# Side-chain swaps in a minibinder against a Paenibacillus HPr domain-containing protein

The target is an HPr domain-containing protein from Paenibacillus.

Target sequence: MERLTIAVHVPLGFHARPVSRWVSLAQTFQSHITVTFRDKTVDGKSALGLMALAVPGGAELEVCASGPDEQEALAALAGLASRSFST

Starting binder sequence: SKVSAKNLSSSEIKKIAVSYAERKRKEGKVSDDFADFLLNVARDIEKLEKEGKSISIKKLARKLRFDLKHEPESGRLFAEKIQKLEKGESADFN

The predicted pose of the binder on its target:
Amino acid sequence: MERLTIAVHVPLGFHARPVSRWVSLAQTFQSHITVTFRDKTVDGKSALGLMALAVPGGAELEVCASGPDEQEALAALAGLASRSFST
Amino acid sequence: SKVSAKNLSSSEIKKIAVSYAERKRKEGKVSDDFADFLLNVARDIEKLEKEGKSISIKKLARKLRFDLKHEPESGRLFAEKIQKLEKGESADFN
């Protein structure tokens, strides 16, 4: 199991566009991924789960990955977030 | 096509999300990101169904309300249609 803190540098927060890009990337990994914000933990591969967290812009997420590609998964998701969820 | 909210099942919600995403992407009226978002929502619903669970239109509307206001026009229209269904009104997903 690996853990990382990831910042959401998107003014409108973790809305549908960044959530879609996050989920599409997360789904390519075999590891189980969870995202925690303000004591709520959701499946990091679930669009509905991530939207329910209501993450505002500038907030930080705790991301956990557990599986054979856990380090690659966290690195990829951190990289996506560092680009502000742009291509 | 016109949809009524009364007793709308999770399976019907899934079909609406997939149909809207595929058609509006083909028409060039939603971004790939928005279409993929709707397909990811449909996949979440399918997972819930496999676990013996379901989601109501009211719960879906509550989860989607915040973020769809800032999407392209067709995304905002989708949010408005979901809101109508949540209120017990009919909505047209053409």

All structures and binding effects here are computed predictions, not experimental measurements.

## 1. F37Y

Given F37Y, the model expects weaker binding than for the starting design. Phe37, in binder helix 2, packs against target Ala16, Ala47 and Met51 and makes a backbone hydrogen bond to Ser20. The tyrosine variant cannot be placed reliably, perhaps because this largely nonpolar patch accommodates the added hydroxyl poorly. The starting design is retained.

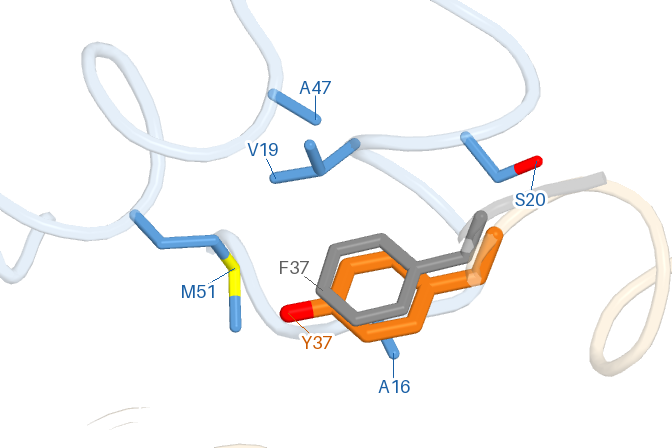
F37Y near target Ala16, Ala47 and Met51, with the old side chain gray, the new one orange and target residues blue. Here and below, any dashes link polar atoms that lie close in one sampled model; a bond that most other predictions lack is treated as absent in the text.

## 2. F34I/R43K

Our calculations indicate that F34I/R43K strongly favors complex formation. Binder Phe34 has no steady contact, whereas Ile34 grazes target Ala16 and Arg17. Binder Lys43 loses arginine's hydrogen bond to target Gln27, which bonds to binder Asn40 instead. Binder Leu64 also gains packing against target Met51, and binder Asp67 a backbone hydrogen bond with target Ala16. The binder may seat better overall, though neither swap can be credited alone. Both are carried forward.

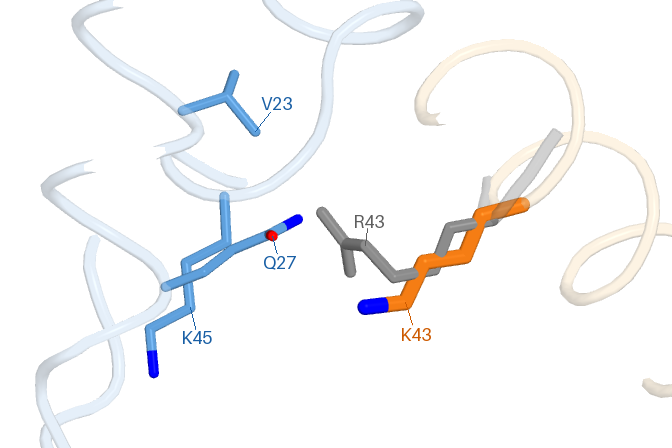
R43K near target Val23, Gln27 and Lys45.

## 3. F37V/K63I

F37V/K63I leaves the predicted hold on the target about level with the best design so far. Binder Val37 meets only target Ser20, giving up Ala16, Val19 and Met51. In binder helix 3, Ile63 covers target Leu48, Met51 and Ala52, where lysine reaches only Ala52. Packing gained at one site may offset packing lost at the other. Neither swap is kept.

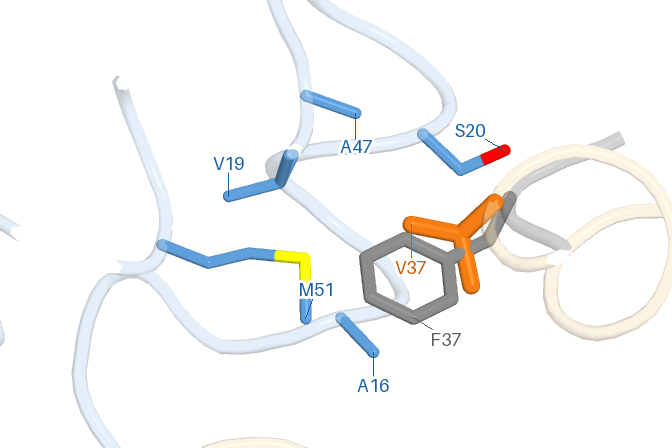
F37V near target Ala16, Val19, Ser20 and Met51.

## 4. K43S/F66Y

Given K43S/F66Y, the model expects essentially unaltered binding. Binder Ser43 loses lysine's faint contact with target Gln27, and neither aromatic residue at binder position 66 engages the target steadily. The hydrogen bond from binder Asn40 to target Gln27 also disappears, suggesting that it contributes little. The variant is set aside.

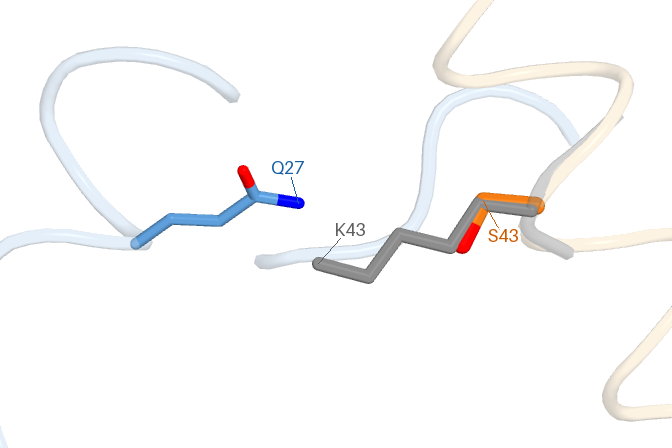
K43S near target Gln27.

## 5. D67N

Our calculations indicate that D67N favors complex formation. Binder Asn67 keeps the backbone hydrogen bond with target Ala16 and the packing against Met51, but trades packing against His15 and Ala16 for a hydrogen bond to the Met51 backbone. Binder Ile34 also settles against target Ala16. The gain plausibly arises because an amide can donate to a backbone carbonyl, which a charged aspartate cannot. This becomes the best design so far.

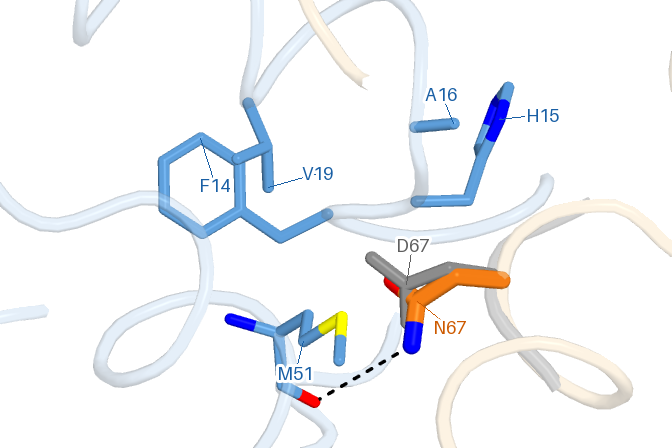
D67N near target His15, Ala16 and Met51.

## 6. I34M

I34M leaves the modelled hold far looser than in the best design so far. Binder Ile34 rests against target Ala16 and Arg17, while Met34 only brushes Ala16. Among other losses, binder Ser31 no longer bonds to target Arg17, and binder Phe37 leaves target Ala47. A long, flexible chain seems to fit here less well than a compact one, and Ile34 stays.

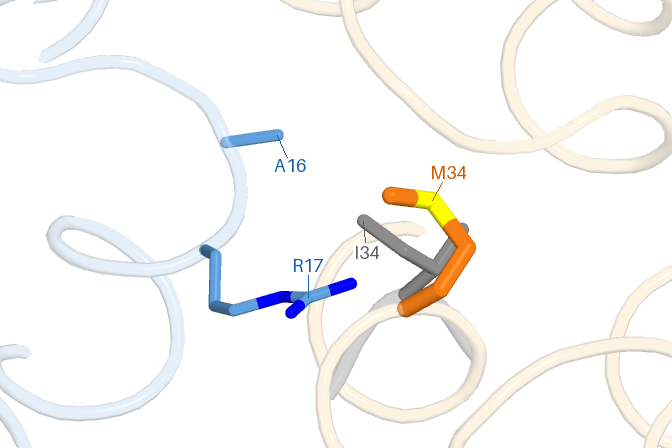
I34M near target Ala16 and Arg17.

## 7. F37I/D44N/L60G

Given F37I/D44N/L60G, the model expects greatly diminished binding and finds no dependable bound arrangement. Before the swaps, binder Phe37 fills the nonpolar patch, binder Leu60 grazes target Leu48 and Met51, and binder Asp44 hydrogen-bonds to target Ser46 and the backbone of Ala47 and Leu48. Asparagine may accept those bonds less well, and glycine may destabilize helix 3, but the three effects cannot be separated. None of the swaps is kept.

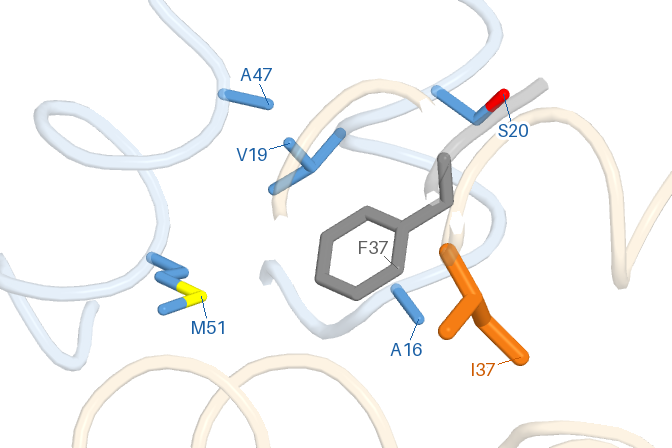
F37I, laid onto the earlier design's pose, near target Ala16, Val19, Ala47 and Met51.

## 8. F37E/F66L

Our calculations indicate that F37E/F66L strongly disfavors complex formation. Binder Phe37 contacts target Ala16, Val19, Ala47 and Met51, and binder Phe66 now lies against target Ala54; the variant's placement is too uncertain to assign contacts. Burying a carboxylate among nonpolar groups is a likely cost, although F66L may contribute. Both phenylalanines stay.

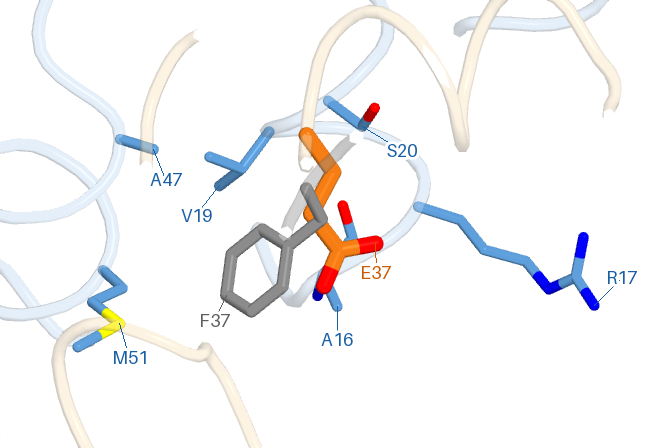
F37E, laid onto the earlier design's pose, near target Ala16, Val19, Ala47 and Met51.

## 9. D36T/V41S

D36T/V41S leaves the predicted hold much looser. Binder position 36 skims target Ser20 and Ser24 either way. Binder Ser41 sits against target Leu48, whereas valine lightly meets Ala47, Leu48 and Met51. Elsewhere, binder Ser31 loses its bond to target Arg17, and binder Ile34 its packing against target Ala16. A hydroxyl may suit the nonpolar surface poorly, or the lost charge may matter. The pair is dropped.

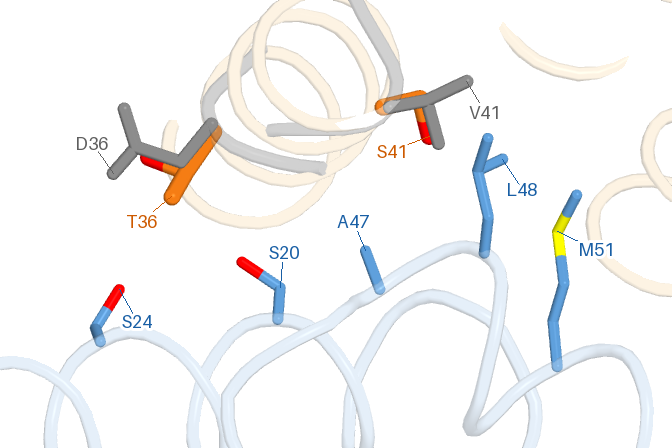
V41S and D36T near target Ser20, Ser24, Ala47, Leu48 and Met51.

## 10. I34L

Given I34L, the model expects sharply reduced binding. Binder Leu34 keeps neither of isoleucine's contacts with target Ala16 and Arg17, and binder Leu68 also comes away from Ala16. Because the two side chains are isomers, the position of the branch appears to matter beyond hydrophobicity alone. Ile34 is retained.

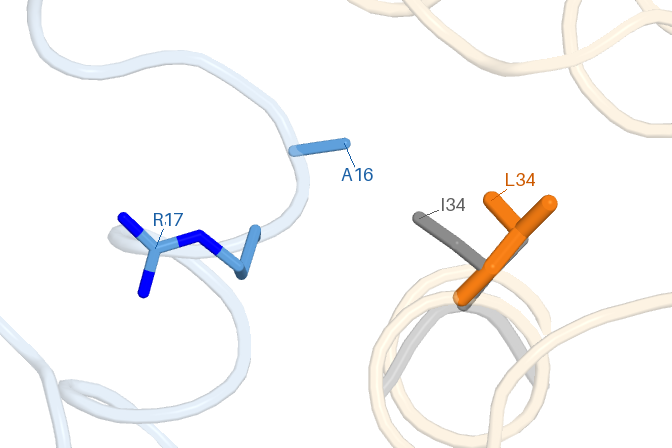
I34L near target Ala16 and Arg17.

## 11. V41F

Our calculations indicate that V41F disfavors complex formation. Binder Phe41 presses against target Leu48 and Met51, which valine only grazes. The added contact does not explain the decline, though the ring may be too bulky for the site. Val41 stays.

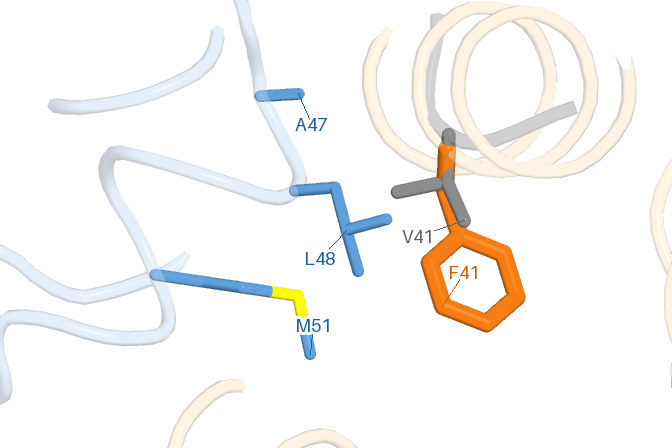
V41F near target Ala47, Leu48 and Met51.

## 12. K63I/K84A

K63I/K84A leaves the computed hold looser than in the best design so far. Binder Ile63 keeps lysine's contact with target Met51 but loses Ala52, and binder Ile34, Phe37 and Leu64 each shed some packing. Position 84, in binder helix 4, has no steady target contact in either form, so any effect there is probably indirect. Neither swap can be blamed alone, and the variant is set aside.

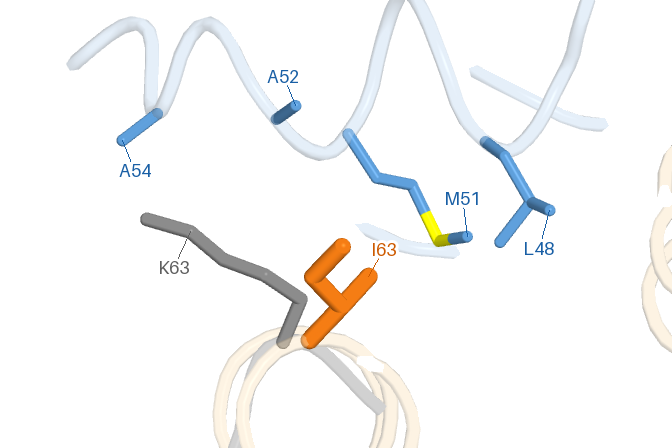
K63I near target Met51 and Ala52.

## 13. L60K

Given L60K, the model expects diminished binding. Binder Lys60 lies more firmly against target Leu48 and Met51 than leucine does, but binder Asn40 loses target Val23 and Gln27. A charge beside these nonpolar side chains may cost more than the extra packing returns. Leu60 is kept.

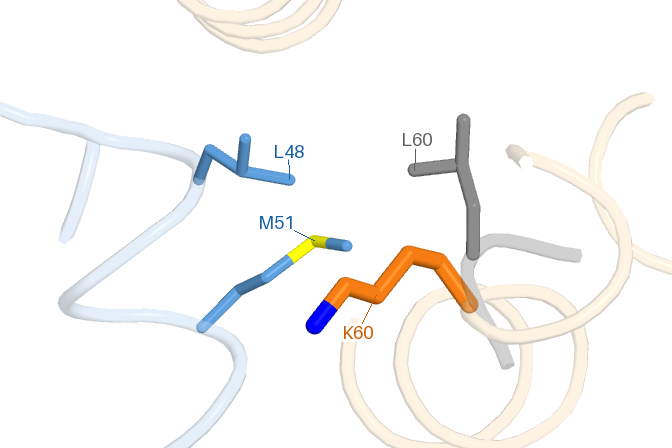
L60K near target Leu48 and Met51.

## 14. S31E/L48T/L60M

Our calculations indicate that S31E/L48T/L60M disfavors complex formation. In a binder loop, Glu31 replaces serine's hydrogen bond to target Arg17 with a salt bridge. Binder position 48 remains in marginal contact with target Leu48, which binder Met60 meets more fully than Leu60 does. Binder Phe37 and Asn40, however, lose target Ala47 and Gln27, respectively. These mixed changes identify no single cause, and the swaps are dropped.

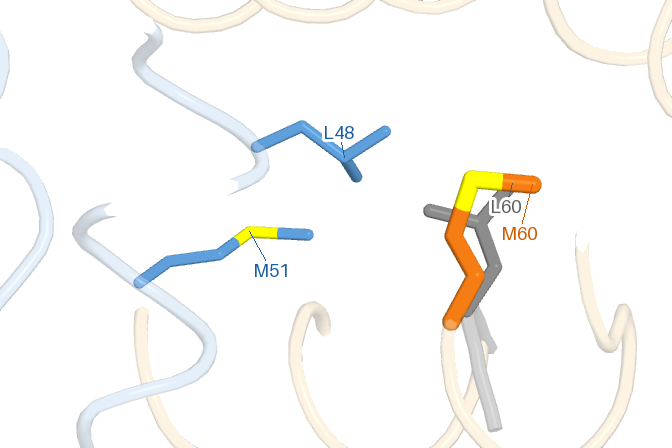
L60M near target Leu48 and Met51.

## 15. F37L/K43R/K63I

F37L/K43R/K63I leaves the predicted hold tighter. Binder Leu37 retains target Ala16, Val19 and Met51, loses Ala47, and packs against Ser20 in place of the backbone hydrogen bond. Like the lysines they replace, binder Arg43 grazes target Gln27 and binder Ile63 meets target Met51 and Ala52. Binder Leu60 gains packing against target Leu48, while binder Ile34 and Leu64 lose some. The aliphatic side chains may fit better together, but no swap is isolated. All three are carried forward.

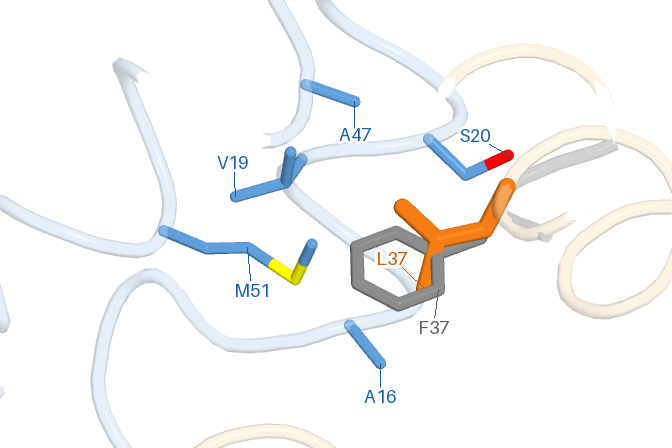
F37L near target Ala16, Val19, Ser20 and Met51.

## 16. I34T/L37H

Given I34T/L37H, the model expects far weaker binding. Binder Thr34 loses isoleucine's light contact with target Ala16 and Arg17, while binder His37 meets the same residues as leucine. Binder Asn67 shifts its hydrogen bond from the backbone of target Met51 to that of Phe14. Both swaps add polar groups that may be costly to bury, and neither is kept.

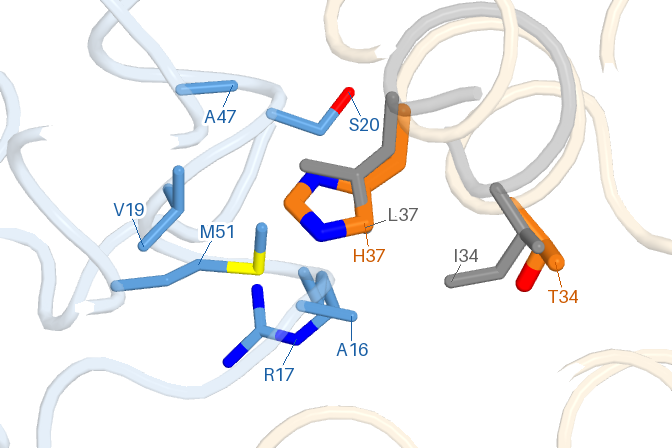
L37H and I34T near target Ala16, Arg17, Val19, Ser20 and Met51.

## The final design and what the predictions favor

Variant 15 is the best overall. It differs from the start by F34I/F37L/K63I/D67N and is predicted to bind far better.

Final binder sequence: SKVSAKNLSSSEIKKIAVSYAERKRKEGKVSDDIADLLLNVARDIEKLEKEGKSISIKKLARILRFNLKHEPESGRLFAEKIQKLEKGESADFN

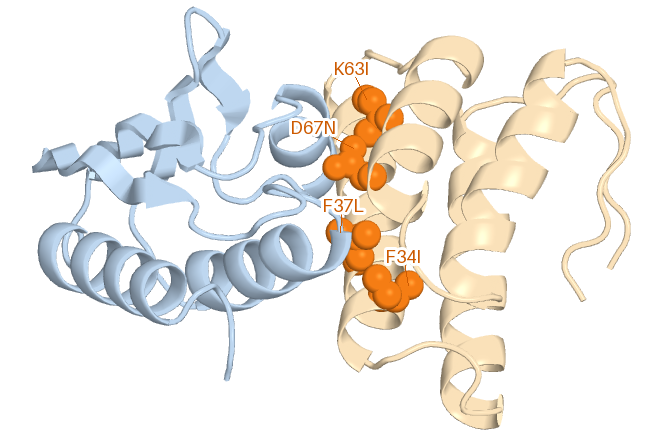
The final complex, with the target pale blue, the binder pale orange and side chains that differ from the start as orange spheres.

The predictions favor a binder whose helices 2 and 3 cover target Ala16, Val19, Leu48, Met51 and Ala52 with well-fitted nonpolar side chains. On the binder, position 34 prefers isoleucine to leucine or methionine, position 37 accommodates leucine or phenylalanine, position 41 prefers valine to phenylalanine, and position 60 prefers leucine to lysine. Binder Ile63 appears in better, unchanged and worse variants, so its own value is unresolved.

Among polar contacts, the clearest preference is for a neutral amide at binder position 67, bonding to the backbone of target Met51. The final model also has binder Asp44 bonding to target Ser46 and the adjoining backbone, and salt bridges from binder Asp33, Lys47 and Glu71 to target Arg21, Asp43 and Arg17, respectively, although none of these is tested alone.

The predictions argue against tyrosine at binder position 37 and, less directly because the swaps come in combinations, against polar or charged residues at 34, 37 and 41. They also caution against pursuing extra contact at the expense of shape and polarity.